Q: The target is the cell division ATP-binding protein FtsE from Acetobacteraceae: MFRLQDVSYLYPAAQKGAALNHVSVAVAQGEFRWLLGPSGAGKSSLLRILALEARASSGMVDVLGVPVMQARRGVIARLRQRIGVVYQDFRLLDDLSAFDNVALPLRLQMRPESEIRHEVNAIMKWVGLGSRLDALPPQLSGGEQQRVAIARAVIHRPALLLADEPTNALDDRQATRLMTMFHRLAELGTTIVVATHNDALVRKYPAHAIELMQGYLVQEG

The starting binder is a nanobody: EVKLVESGGGLVQPGGSLRLSCAASGFTEGFKVMGWYRQTPGKQRDLVADISFTGGELYGDSVKGRFTISRDNTKNTVYLQMNSLKPEDTAVYYCARTRIIRRRPERYWGQGTQVTVSS

In silico complex, binder last:
Amino acid sequence: MFRLQDVSYLYPAAQKGAALNHVSVAVAQGEFRWLLGPSGAGKSSLLRILALEARASSGMVDVLGVPVMQARRGVIARLRQRIGVVYQDFRLLDDLSAFDNVALPLRLQMRPESEIRHEVNAIMKWVGLGSRLDALPPQLSGGEQQRVAIARAVIHRPALLLADEPTNALDDRQATRLMTMFHRLAELGTTIVVATHNDALVRKYPAHAIELMQGYLVQEG
Amino acid sequence: EVKLVESGGGLVQPGGSLRLSCAASGFTEGFKVMGWYRQTPGKQRDLVADISFTGGELYGDSVKGRFTISRDNTKNTVYLQMNSLKPEDTAVYYCARTRIIRRRPERYWGQGTQVTVSS
């Protein structure tokens, strides 16, 4: 769950506008929401704020019941452990194997290595990469890298899952499986936001949406 | 249909103050954000400050702490209190309001008022 009240985000000084303009929206626990809008509408900025990777320029931001605008670094660090992120550019660590990339959230939680191995093996088989555990990201196709990023984002069972174009490198069957998993996670209480510009996907899986245009919230529902 | 009229500009010495006003007339419902931009010759209009219909304020970095935006909904008027003025604040100041029409932000502008900060 999260709540934004009158949230704005200014681009760096080289861009003279707001990436988000006075956005107010709340998403309940266990809710799946689309995040829609054309390129440049503010979707990435909103996701970065929710992921605690950027601080809003103004307004109130509450993530998982925590007001984050004035929260200390330690509070933010613990809160990030409850958040999973699927990045558009994947952000896999090229010097770590697929296994080690997926294991990272559990290692940050200080889980025992035997438990980590068991859970990573299971999720990697589920995403169809059971034979690719030792591969480094440059050895993986874009679709394989995306599936590693998805596994990493969900392995620690986050309370909030943020996905930026998570089906771009997936075929239709893989996208259907991913959307089914997202809806099951939502049923189990995970709050999920998926950013996409893919109208066909949104029509196939109807849900409430956060629609942005030029940094403004133009539709909620 | 919406007309925005600025007032309060003028010449002021460095360190001085001015208060800009922007009155709206016509059909003024539906505006989500209203505020001020400024422009120097040859440059784009820069955000100075704006305020949402719920009262949230946003300031550009160069004016934060010196300028204050406010509004009076009964007069359909937005104010910009400008304190500790610097020569770099010299510009044409434009009132702006934004509303959403058919899922598109539409911005409306006043004619602008000159602010000159000079000794």

How does it sit on the target?

A: All structures and binding outcomes here are computational estimates, and none has been measured. Numbering runs sequentially along each chain, with no antibody scheme.

The nanobody covers two patches of target strands. CDR2 meets the mostly polar patch of D6, S8, L10 and H22, while CDR3 lies over Y216, V218 and their neighbours. Binder V33 in CDR1 bridges the two. This design is our reference until a variant outperforms it.

Q: What happens with I100→F, R103→S and P105→N in CDR3?

A: The variant ranks far worse. In the reference, these residues cover target M213, Q214, Y216 and V218, and R103 forms a salt bridge with target E211. The variant cannot be placed reliably. Lost shape fit and charge pairing may both contribute.

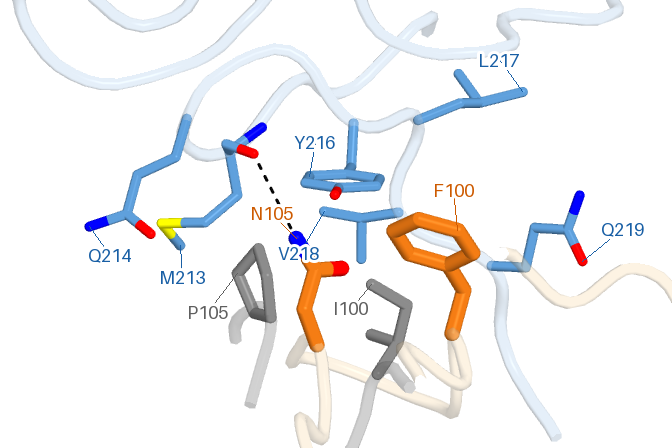
P105→N and I100→F near target M213, Y216 and V218, with old side chains gray, new ones orange and target residues blue. In every panel, a dashed line is a polar contact in that particular model; the text counts only contacts that most of the models share.

Q: And S52→G alone, in CDR2?

A: It is predicted to be strongly deleterious. S52 hydrogen-bonds to target D6 and rests against target H22, and without it no convincing binding mode emerges. Glycine removes the hydroxyl and loosens the backbone, which probably costs CDR2 an anchor.

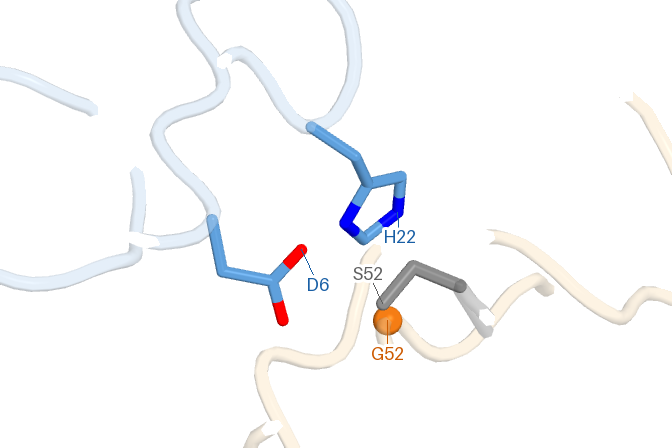
S52→G beside target D6 and H22.

Q: How does T98→V in CDR3 fare?

A: It outperforms the reference in silico and is carried forward. Both side chains lie against target Y216. Valine keeps threonine's branched shape but trades its hydroxyl for a methyl, which likely suits the aromatic ring better.

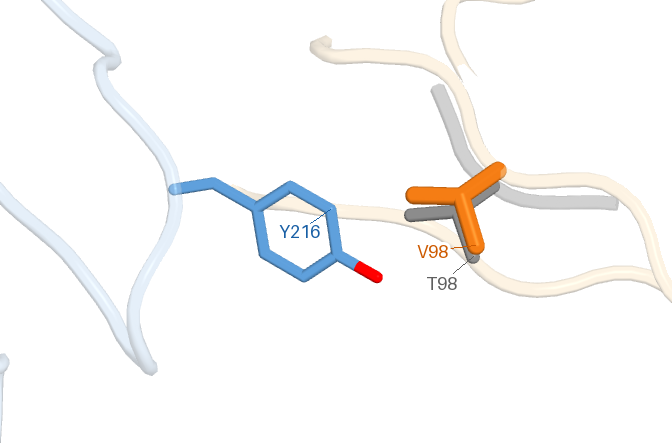
T98→V beside target Y216.

Q: What about M34→Q in CDR1, with E57→L and L58→N in CDR2?

A: This ranks better and becomes the reference. Binder N58 keeps leucine's contact with target S8, gives up target L10 and adds a hydrogen bond to target S58. Position 57 only grazes the target, and 34 has no lasting contact. Binder R103 also gains packing against target Q219. An amide plausibly suits the two serines, but no single change can take the credit.

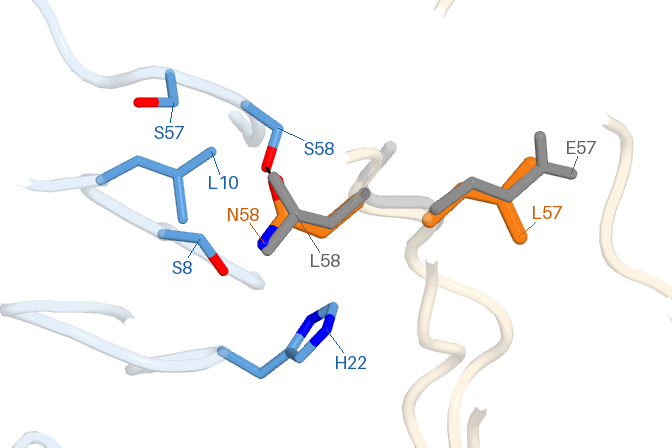
L58→N and E57→L near target S8, L10, H22 and S58.

Q: What do D50→I in CDR2 and R107→S in CDR3 do?

A: They underperform badly in silico. D50 hydrogen-bonds to target H22 and R107 to target Y216, so both patches are affected at once. Isoleucine has no polar group and serine has little reach, which may be why no dependable complex is predicted.

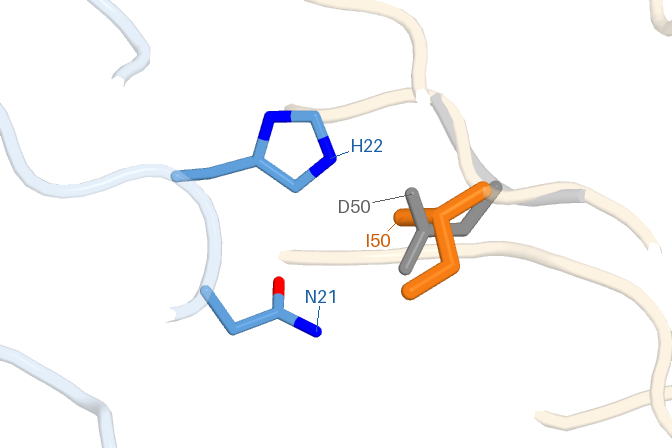
D50→I near target N21 and H22, with the variant overlaid on the reference pose.

Q: And E29→G in CDR1 with R107→Q?

A: The pair ranks worse. Position 29 has no persistent contact either way, while Q107 merely brushes target Y216, where arginine made a hydrogen bond. Packing is also lost between binder D46 and target K16, and between binder N58 and target S8. Glutamine may be too short, though glycine could also unsettle CDR1.

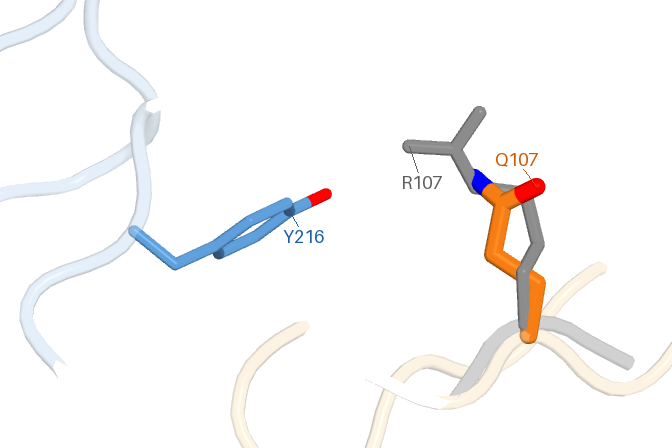
R107→Q beside target Y216.

Q: What comes of two histidines, S52→H and R103→H?

A: They are predicted to be highly deleterious, and the binder's placement becomes uncertain. A ring at 52 may crowd target D6 and H22. At 103, a shorter, mostly neutral histidine seems a poor substitute for an arginine that reaches target E211, V218 and Q219.

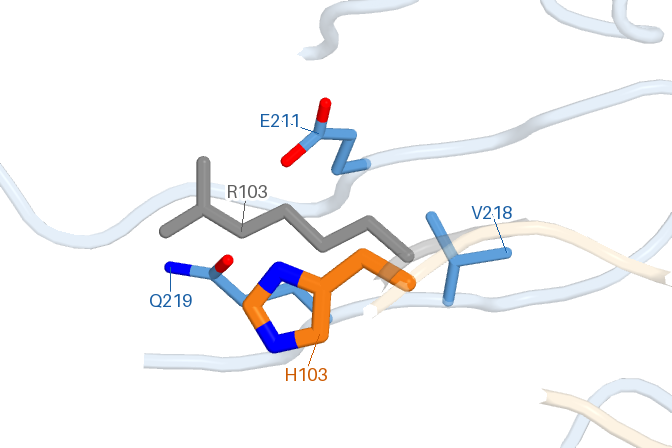
R103→H near target E211, V218 and Q219.

Q: How about F53→D and L57→T in CDR2?

A: The variant outperforms the reference in silico and replaces it. Position 53 makes no regular contact before or after, and 57 still skims target H22 and S58. Binder D50 now packs against target H22 as well as hydrogen-bonding to it. The loop may settle differently, but the changed residues' own contacts do not explain the gain.

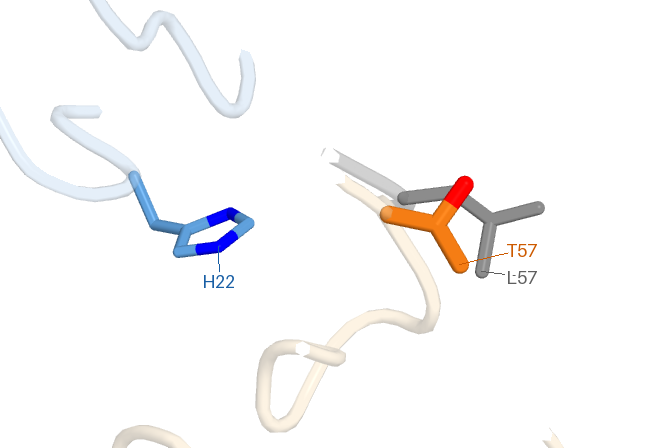
L57→T beside target H22.

Q: What if S52→Y and G56→A in CDR2 are combined with R107→S?

A: That ranks far worse, with no credible docking. All three original residues make hydrogen bonds: S52 and the G56 backbone to target D6, and R107 to target Y216. Added bulk near D6 and reduced reach toward Y216 could each be responsible.

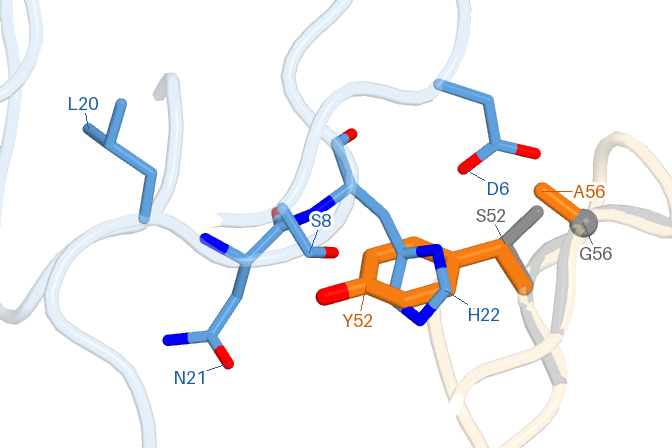
S52→Y and G56→A near target D6, S8 and H22, overlaid on the reference pose.

Q: And V98→S by itself?

A: It underperforms in silico. Serine still touches target Y216 and even adds a hydrogen bond to it, while binder P105 trades contact with target Q214 for V218. Since valine also beats threonine here, nonpolar cover of the ring seems worth more than a hydroxyl, which must shed water to be buried.

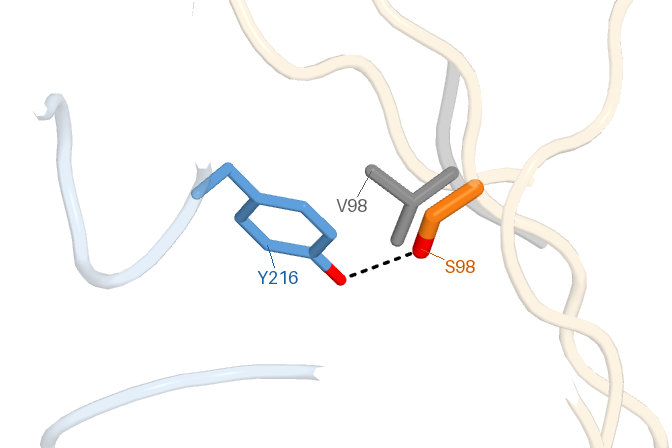
V98→S beside target Y216.

Q: What does D50→P do?

A: It is predicted to be severely deleterious. Aspartate both hydrogen-bonds to and presses against target H22, whereas the proline variant has no well-defined position on the target. Proline cannot supply that bond and may also distort the strand leading into the loop.

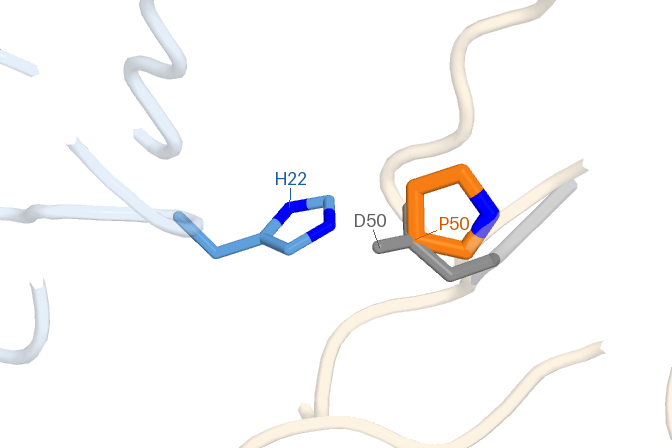
D50→P beside target H22, overlaid on the reference pose.

Q: How do N58→L and V98→F fare together?

A: They rank far worse and yield no trustworthy complex. Leucine cannot keep the hydrogen bond to target S58, and phenylalanine may be too large for valine's place against target Y216. The starting design docks with L58, so suspicion falls more on F98, although this variant does not isolate it.

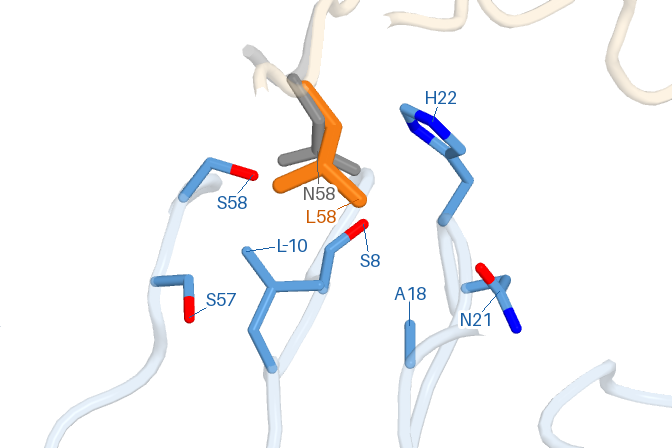
N58→L near target S8, L10, H22 and S58.

Q: What about G56→E and Y59→L in CDR2, plus V98→I?

A: The variant underperforms by a wide margin in silico. E56 touches target D6 and hydrogen-bonds to the backbone of target G59, but glycine's backbone bond to D6 is gone. Binder position 59 loses its faint contact with target L10. I98 still meets target Y216, yet binder R107 no longer hydrogen-bonds to that tyrosine. The new bond apparently cannot offset these losses.

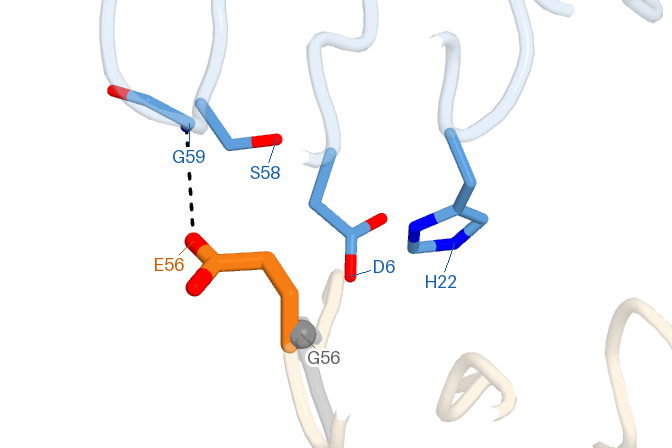
G56→E near target D6, H22, S58 and G59.

Q: And V33→K with N58→Q and R107→L?

A: This ranks worse. K33 keeps valine's packing against target H22 and Y216, and adds hydrogen bonds to target N21 and Y216. However, Q58 makes only glancing contacts, losing the bond to target S58, and L107 drops away from Y216. Those losses seem to outweigh anything lysine offers, leaving its own value unclear.

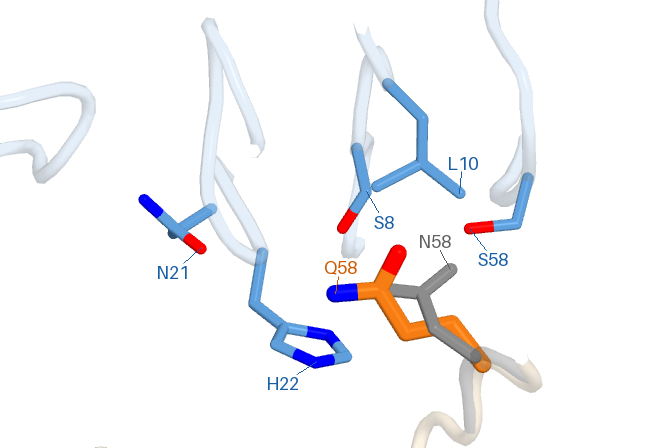
N58→Q near target S8, L10, N21, H22 and S58.

Q: What happens with G56→K and V98→I?

A: The combination is predicted to be strongly deleterious. K56 lies against target D6 without the backbone hydrogen bond. Variants with either charge at 56 fare poorly, suggesting that glycine's size or backbone freedom is what counts. I98 stays on target Y216, but binder R107 again loses its bond there, so isoleucine's extra carbon may share the blame.

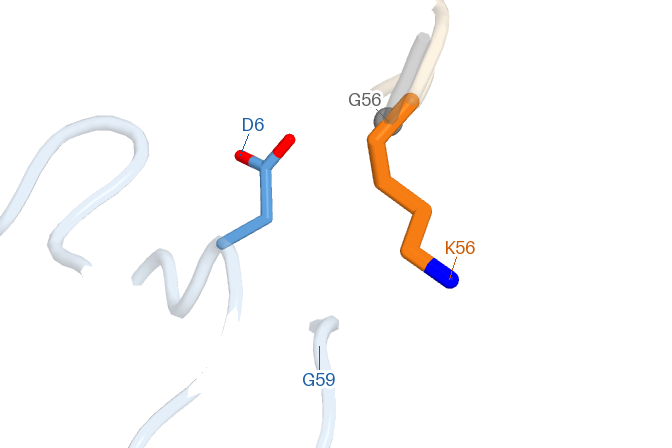
G56→K near target D6 and G59.

Q: How about G56→Y, N58→S and I100→Y?

A: They rank far worse, leaving the binding mode unresolved. Tyrosines could crowd both glycine's close approach to target D6 and isoleucine's seat on target Y216 and V218. Serine may also fall short of target S58, which asparagine reaches.

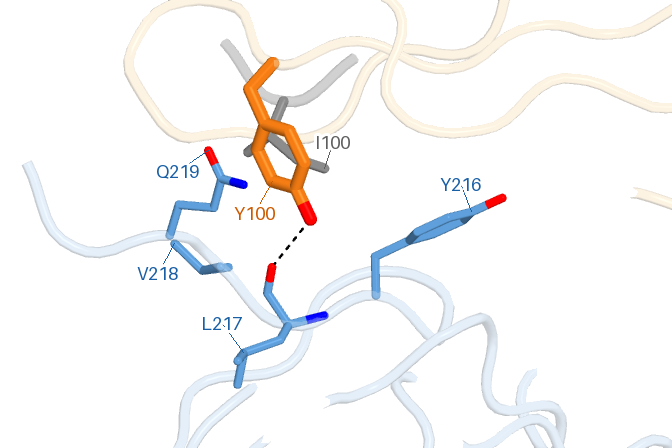
I100→Y near target Y216, V218 and Q219.

Q: And G56→M, I100→E and R103→Y?

A: This variant underperforms heavily in silico and cannot be positioned with confidence. Methionine adds bulk beside target D6, glutamate brings charge to the nonpolar contact with target Y216 and V218, and tyrosine replaces a flexible arginine lying along target V218 and Q219. Any of these could contribute.

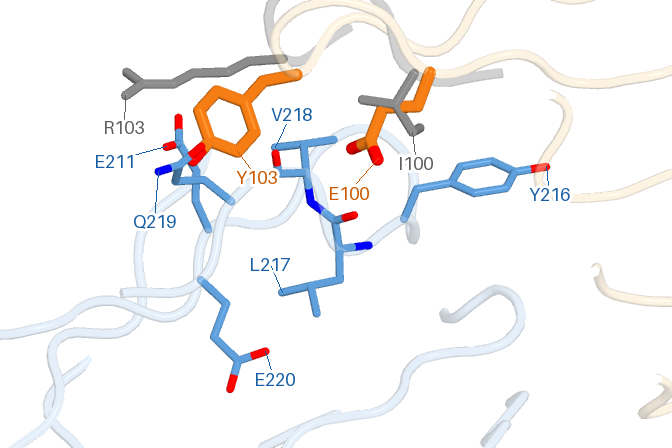
R103→Y and I100→E near target E211, Y216, V218 and Q219, overlaid on the reference pose.

Q: Which design ranks best overall?

A: The one carrying M34→Q, F53→D, E57→T, L58→N and T98→V relative to the start. It ranks far better than the starting design, and its predicted interface is moderately confident.

Its sequence is: EVKLVESGGGLVQPGGSLRLSCAASGFTEGFKVQGWYRQTPGKQRDLVADISDTGGTNYGDSVKGRFTISRDNTKNTVYLQMNSLKPEDTAVYYCARVRIIRRRPERYWGQGTQVTVSS

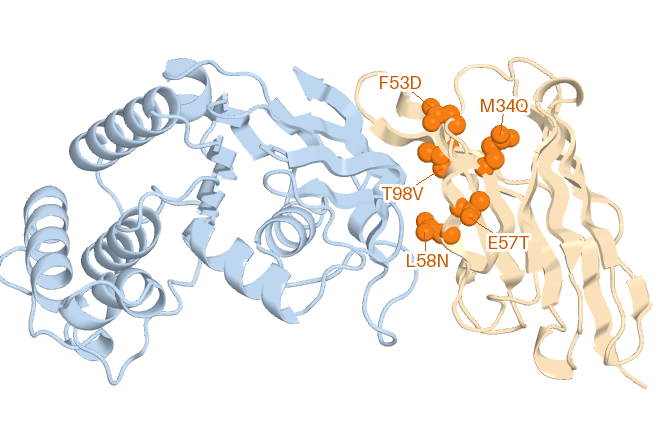
The whole final complex, with the target pale blue, the binder pale orange and side chains that differ from the start as orange spheres.

Q: What does this target want from a binder?

A: On the CDR2 side, the predictions favor compact hydrogen-bonding residues: D50 for target H22, then S52, T54 and the G56 backbone for target D6, and N58 for target S8 and S58.

Around target Y216, they favor modest nonpolar side chains, namely V33, V98, I100 and P105, with the long R107 supplying a hydrogen bond. Binder R103 lies along target V218 and Q219, though its salt bridge to E211 is absent from the best design. Framework D46 pairs with target K16.

Single changes support D50, S52 and V98 most directly, while the other preferences rest on combined changes or modelled contacts. The predictions argue against replacing D50 or S52, adding a side chain at 56, shortening R107, or putting polar or aromatic residues at 98 and 100. An extra hydrogen bond does not by itself earn a better rank when the surrounding fit suffers.